# Side-chain changes in a minibinder against a response regulator domain

The site on this target, a response regulatory domain-containing protein, sets exposed hydrophobic side chains among several carboxylates, next to a proline-containing loop. A binder has to cover the greasy surface without stripping water from acids that it leaves unpaired.

Target sequence: MSQPRNAVLVVEDEILIRMEAVDMMHDAGFRTYEAKSADAALATLNGTSDIAILFTDVEMPGSMNGLKLAAHVSATWPDIRIIVASGILGVRDADLPPGARFFPKPYPTDQIIDALHQMTGDPA

Starting sequence of the 90-residue minibinder: MSPRDRDELLEESLAHMRALKYNEVGPDEFANRFIDFLREVKREFGEGARELLERDRRLLIMYRDYLLSGGEYEKARAVQRVIDEIERLL

This is the structural model for those sequences.
């Protein structure tokens, strides 16, 4: 029996942007956890087991930005898939953990939803 | 409505909400401008606007609840006016 992993952790400090991301995840059929900082995101990850995807913004105030958070999560929870979103040009594949996906803002909604489903789908 | 149009129009919707959040417009002006924008979207796209209108409604409900929790009652009432118009347009 497998445990269902169908939650996305949305990490974004700006309420309007976080609401947009949460709505997108719910529309795609996912449950969500929300965090407005990397520290809050790590606390949530340590306290849960049903998170399949980290969805994080790059620019966040505090001790750790979204790229550093993604790298830490990739190393600590290798089964969690990672999506990074940013309005900053110049984020490159080499800046991302292996297998992470990058999307620009404003969010390409259908592309992100497709990625969410691909990342949580069973192997063929 | 194309996925690109929908994403661009949603960004305009968020820009309206941001203008209210940062007091760039007053609550009445926010509601009037956003309602005018949504009416034009409905006029241009007809039933093709449904997905955007439903998404805006969900976002505005979350935003209204956020505003109420922070005691921003005039802003929340203006947001409710836009929600009511969306429900009429759907």
């Amino acid at each position: 029996m497998s445990q269902p992993r169908n939650a996305v952790l949305v990490v974004e400090d700006e309420i309007l942007i976080r609401m947009e991301a949460v709505d997108m995840m719910h529309d795609a059929g996912f449950r969500t956890y929300e965090a407005k900082s990397a520290d809050a995101a790590l606390a949530t990850l340590n306290g849960t087991s049903d998170i399949a995807i980290l969805f994080t913004d790059v620019e966040m105030p505090g001790s750790m930005n979204g790229l550093k958070l993604a790298a830490h999560v990739s190393a600590t929870w290798p089964d969690i898939r990672i999506i990074v979103a940013s309005g900053i040009l110049g984020v490159r594949d080499a800046d991302l953990p292996p297998g992470a996906r990058f999307f620009p803002k404003p969010y390409p909604t259908d592309q992100i939803i497709d990625a969410l489903h691909q990342m949580t789908g069973d192997p063929a | 409505m194309s996925p690109r149009d929908r994403d661009e129009l949603l960004e305009e919707s968020l820009a309206h909400m941001r203008a209210l959040k940062y007091n760039e417009v007053g609550p009445d002006e926010f509601a009037n401008r956003f309602i005018d924008f949504l009416r034009e979207v409905k006029r241009e796209f007809g039933e093709g606007a449904r997905e955007l209108l439903e998404r805006d409604r969900r976002l505005l409900i979350m935003y209204r609840d956020y505003l109420l929790s922070g005691g921003e009652y005039e802003k929340a009432r203006a947001v409710q006016r836009v929600i009511d118009e969306i429900e009429r347009l759907l």

Binder helices 1 and 3 form the interface. They face a target helix carrying nonpolar I15, L16 and M19 and acidic E20, D23 and D27, with E14 just before it, and they also reach the target segment from P106 to D110. All structures here are computed, and every effect on binding is an estimate that no experiment has checked. Changes are always made in the binder.

1. R55Y replaces a helix 3 arginine that forms a salt bridge with target D23 and a hydrogen bond with target T109. The design comes out far behind the start in the prediction. It has no reliable placement on the target, plausibly because a neutral, rigid ring cannot span those two polar partners as arginine does.

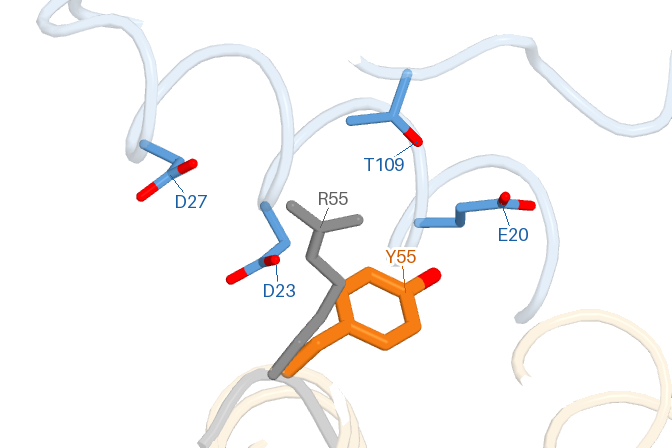
R55Y laid onto the earlier design's pose, with the old side chain gray, the new one orange, and target E20, D23, D27 and T109 blue. In every panel, a dashed line is a polar contact in that particular model; a bond that most other predictions lack is treated as absent in the text.

2. L10I/M17E/Y22F/R58M alters both interface helices. L10 rests against target E20, M17 against target L16, Y22 grazes target E14, and R58 pairs with target D23. Predicted affinity is far lower than for the start, and no dependable pose emerges. Losing a salt bridge and putting an acid beside a leucine could both hurt, but the four changes cannot be separated.

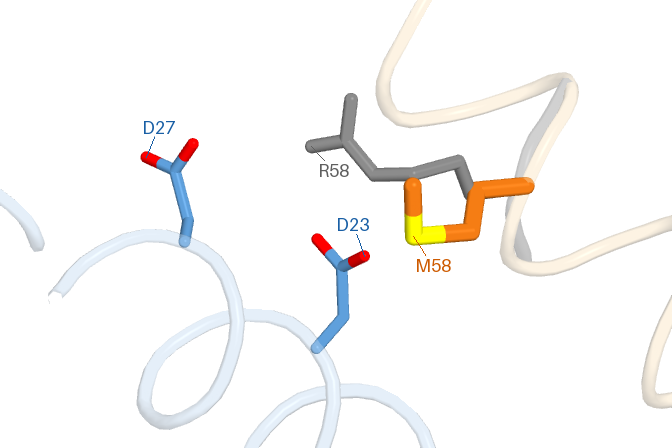
R58M laid onto the earlier pose, with target D23 and D27.

3. L14Q/Y22Q/R58Q/Y63R again changes the neighbors of target E14 and D23, along with L14, which lies against target E20, and Y63, which covers target L16 and M19. This is a much poorer predicted binder than the start. Its placement is uncertain, perhaps because it gives up nonpolar surface and a charge pair at once.

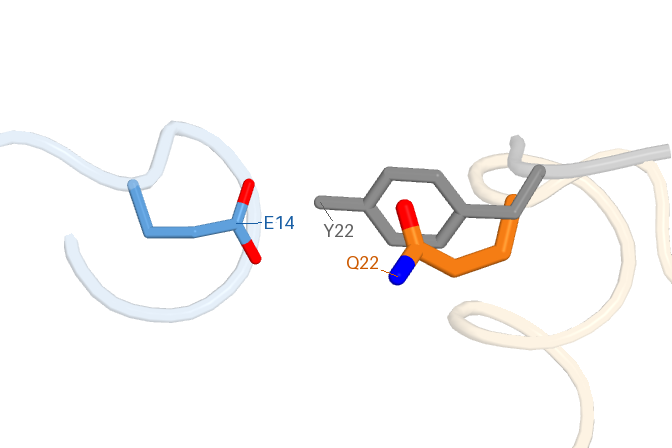
Y22Q superimposed on the earlier pose, beside target E14.

4. In P3I/Y22R/Y63F/Y66G, the first two residues replaced only brush target D110 and E14, respectively, while Y63 covers target L16 and M19 and Y66 meets target I15. The calculation strongly disfavors the design against the start and finds no convincing pose. Glycine removes the cover over target I15 and tends to destabilize helices, making Y66G one suspect among the four.

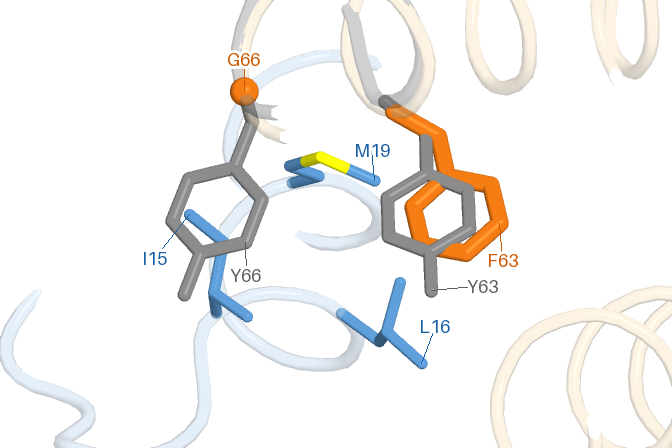
Y63F/Y66G laid onto the earlier pose, with target I15, L16 and M19.

5. K21L changes a helix 1 lysine that bridges to target E14 and lies along target I15 and L16. Predicted affinity is far higher, and this becomes the best design so far. L21 sits against target L16, and binder Y66 gains contact with target M19. The position seems to belong to the hydrophobic patch, where desolvating a lysine may cost more than its salt bridge repays.

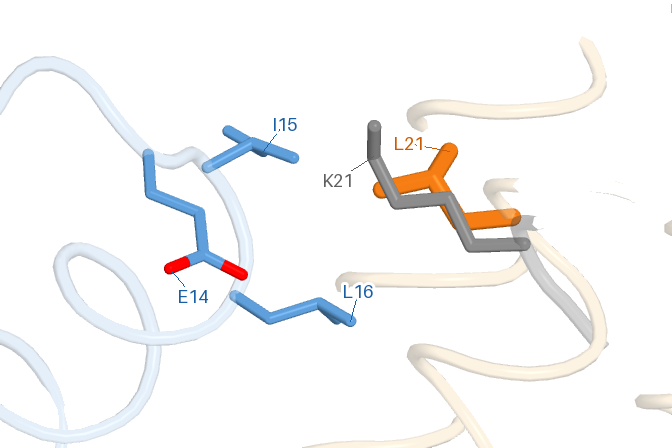
K21L with target E14, I15 and L16.

6. With K21L carried forward, R58A trims away the helix 3 side chain that pairs with target D23. The design falls far behind in the prediction and has no well-defined pose. This single change isolates R58, and since alanine suits a helix, the lost interaction with target D23 is the likely cause.

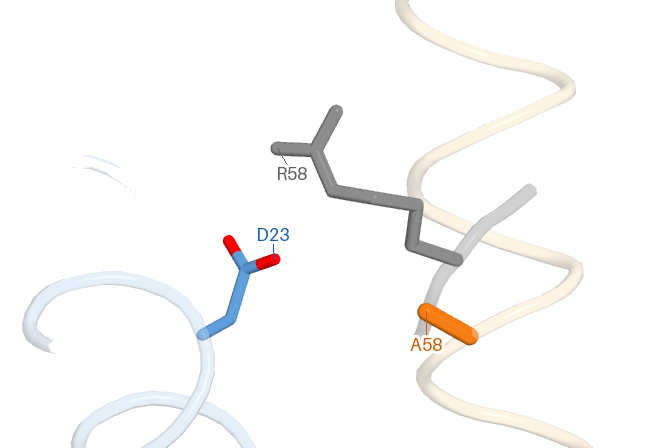
R58A with target D23.

7. D7E lengthens a helix 1 aspartate that hydrogen-bonds to both the backbone and side chain of target T109. The result is far inferior to the K21L design by the score. E7 merely skims target P108, and binder L14 loses contact with target E20. Charge is unchanged, so the extra methylene probably carries the carboxylate out of hydrogen-bonding position.

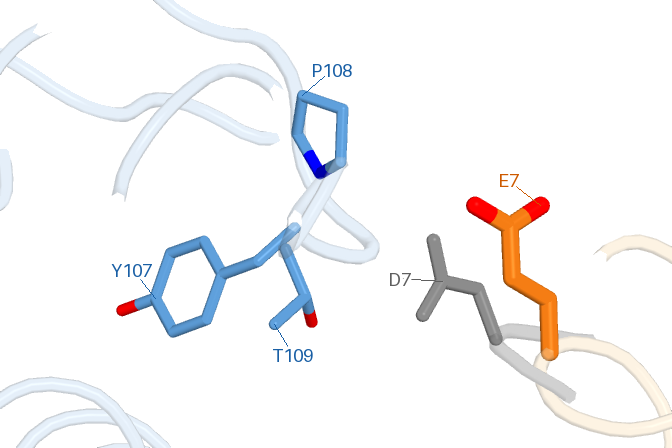
D7E with target Y107, P108 and T109.

8. R6F/L59I replaces a helix 1 arginine paired with target D110 and a helix 3 leucine lying on target M19 and D23. The calculation favors it, and both changes join K21L in the best design so far. F6 only grazes target T109, while I59 meets target E20 and D23. Binder R55 gains a hydrogen bond to the backbone of target E20, and binder R58 and M62 settle against target D23. Helix 3 may be seated more snugly, though neither change can be credited alone.

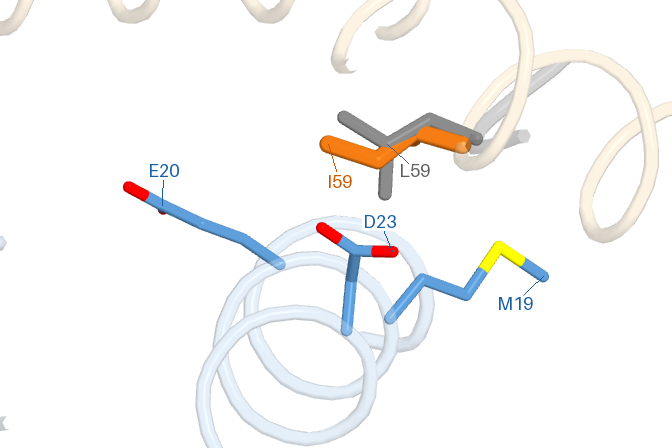
L59I with target M19, E20 and D23.

9. D7V/R55F makes two polar positions hydrophobic. D7 touches target P108 and hydrogen-bonds to T109, while R55 reaches target E20, D23, M24 and T109. Predicted affinity is far lower than for the best design so far. The binder adopts a different pose, with V7 against target G87 and F55 against target P106, suggesting that the lost polar bonds help set its orientation.

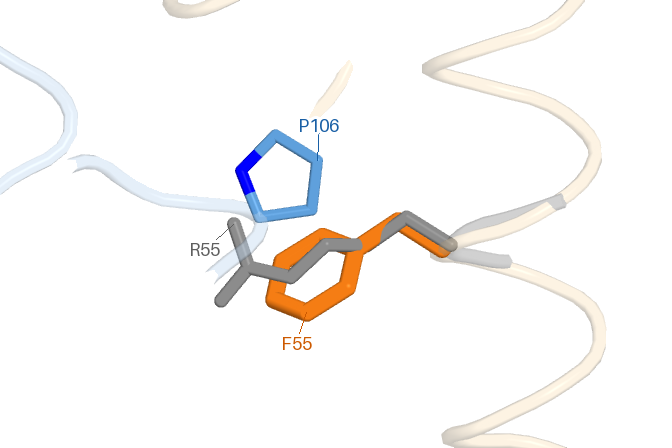
R55F with target P106, the old binder laid onto the new pose.

10. L14F/L21I reshapes two helix 1 leucines that contact target E20 and L16, respectively. The design is a much poorer predicted binder and cannot be placed with confidence. Both positions stay hydrophobic, so shape is the likelier problem, whether the bulkier ring or the branch close to the backbone.

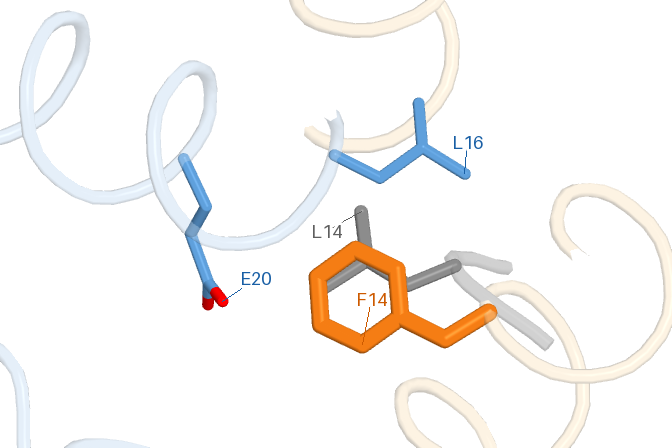
L14F with target L16 and E20.

11. E8R/S69A changes one residue each in helices 1 and 3, neither in lasting contact with the target. It comes out about level with the best design so far in the prediction and is not carried forward. The new side chains also stay clear of the target, which probably explains why even a charge reversal matters little.

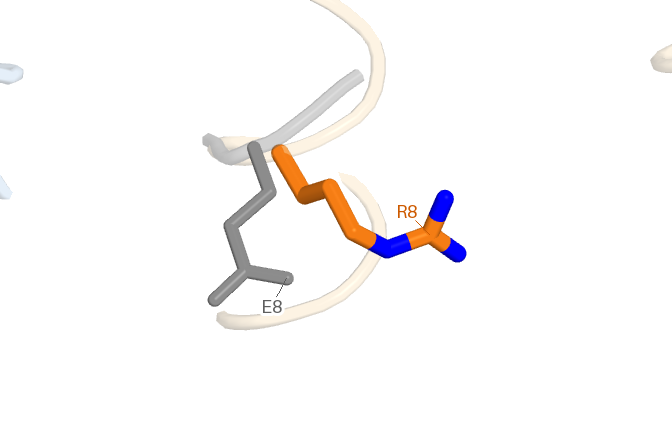
E8R, with no target residue near enough to be drawn.

12. F6L/R55I/R58S/M62R changes F6, at the edge of target T109, and three helix 3 residues. R55 and R58 both form salt bridges with target D23, and M62 lies across target M19 and D23. The calculation strongly disfavors the design, leaving its pose unresolved. A new arginine facing a methionine probably cannot stand in for the two removed.

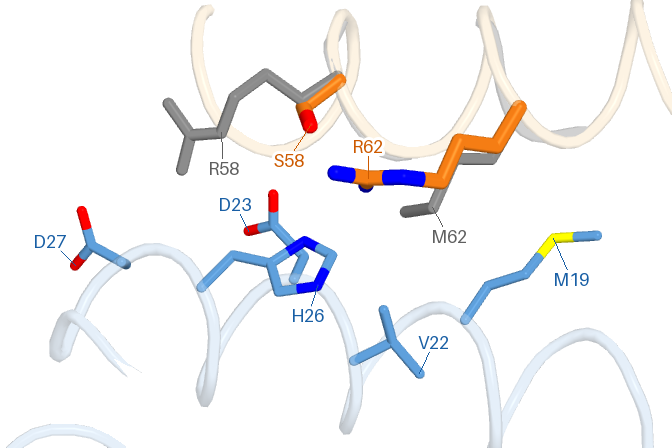
M62R/R58S laid onto the earlier pose, with target M19, V22, D23, H26 and D27.

13. D7E/L10A lengthens the aspartate bonded to target T109 and shortens the leucine resting on target E20. It comes out far behind in the prediction. E7 only brushes target Y107, P108 and T109, and A10 makes no lasting contact. Binder L14 shifts from target E20 to L16, R55 trades its backbone hydrogen bond at target E20 for a salt bridge, and binder E11 no longer crowds that acid. These adjustments apparently cannot offset the missing bonds to target T109, consistent with D7E alone.

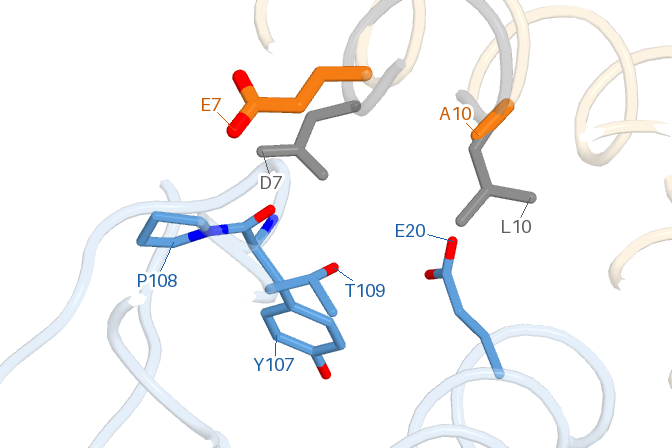
D7E/L10A with target E20, Y107, P108 and T109.

14. L10S/R18Q/N23G/E51R spans both interface helices and a loop. In the best design so far, L10 contacts target E20 and R18 pairs with target E14, while loop residue N23 and helix 3 residue E51 have no regular partner. Predicted affinity is higher, and all four changes are kept. R51 forms a salt bridge with target D110, Q18 lies against target L16, and S10 just reaches target E20. Binder F6 and L14 gain contact with target T109 and L16, respectively, and Y22 hydrogen-bonds to target E14. Binder R55 lets go of target D23, T109 and the E20 backbone. Giving target D110 a cationic partner again is an attractive explanation, but no design tests E51R alone.

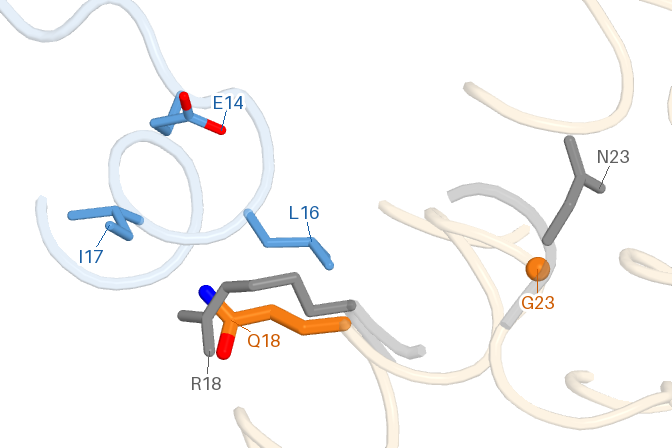
R18Q/N23G with target E14, L16 and I17.

15. D7E/E11A/F34L/Y63F changes the aspartate bonded to target T109, E11 against target P106, Y63 against target L16, and F34 in helix 2, which has no regular target contact. The design is inferior by the score to design 14. E7 touches target P108 without the hydrogen bonds, F63 still meets target L16, and A11 and L34 make no lasting contact. The loss fits the earlier D7E results, though the other changes may contribute.

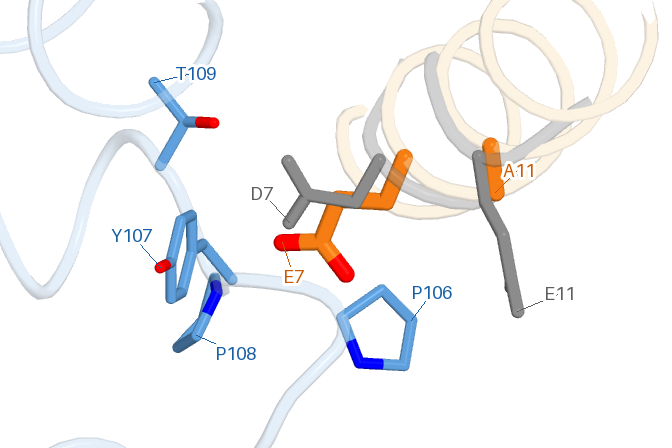
D7E/E11A with target P106, Y107, P108 and T109.

16. R58Y puts a ring in place of the arginine that both lies against target D23 and pairs with its charge. Predicted affinity is far lower than for the best design so far, and no reliable pose remains. Since a large neutral residue fails here as alanine does, positive charge is probably what this position needs.

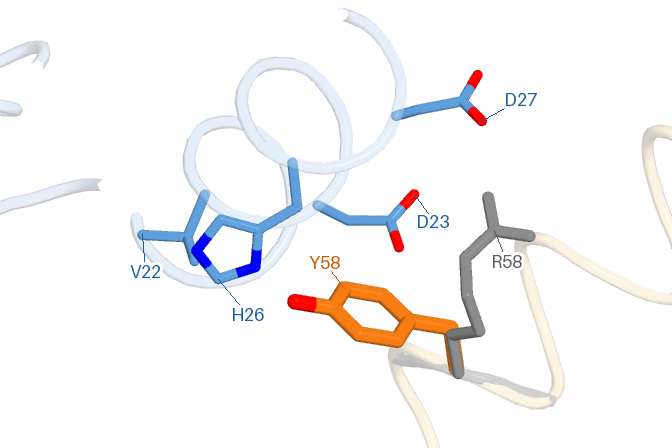
R58Y laid onto the earlier pose, with target V22, D23, H26 and D27.

The best design overall is design 14, which carries R6F/L10S/R18Q/K21L/N23G/E51R/L59I. It is a far better predicted binder than the start, and its interface is modeled with confidence.

Final sequence: MSPRDFDELSEESLAHMQALLYGEVGPDEFANRFIDFLREVKREFGEGARRLLERDRRILIMYRDYLLSGGEYEKARAVQRVIDEIERLL

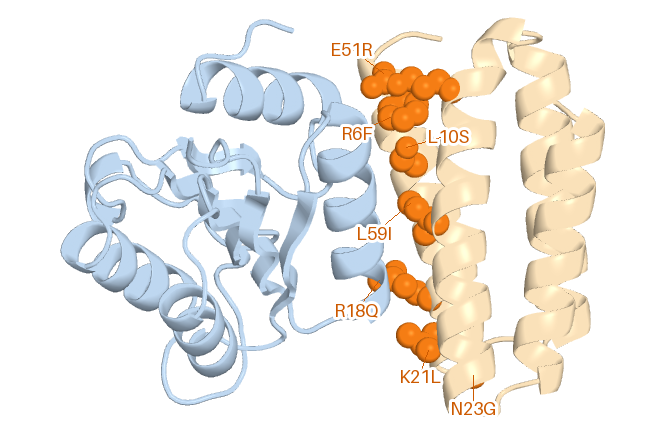
The whole final complex, with the target pale blue, the binder pale orange, and side chains that differ from the start as orange spheres.

Against this target, the predictions favor an uncharged cover over I15, L16 and M19, supplied by binder L14, M17, Q18, L21, M62, Y63 and Y66. Leucine in place of lysine at binder position 21 is the clearest single gain. Around that cover they favor specific polar partners: a short aspartate at binder position 7 for target T109, arginine at 58 for target D23, and arginine at 55, which ends up paired with target E20. Binder R51 near target D110 and I59 against target E20 and D23 also appear suitable, though each is supported only as part of a combination.

The predictions argue against lengthening binder D7 or replacing R55 or R58 with neutral residues, and suggest caution in reshaping L14 and L21 together. Salt bridges are best judged individually, since favored designs give up those made by binder R6, R18 and K21, whereas every design lacking R58 falls far behind in the prediction.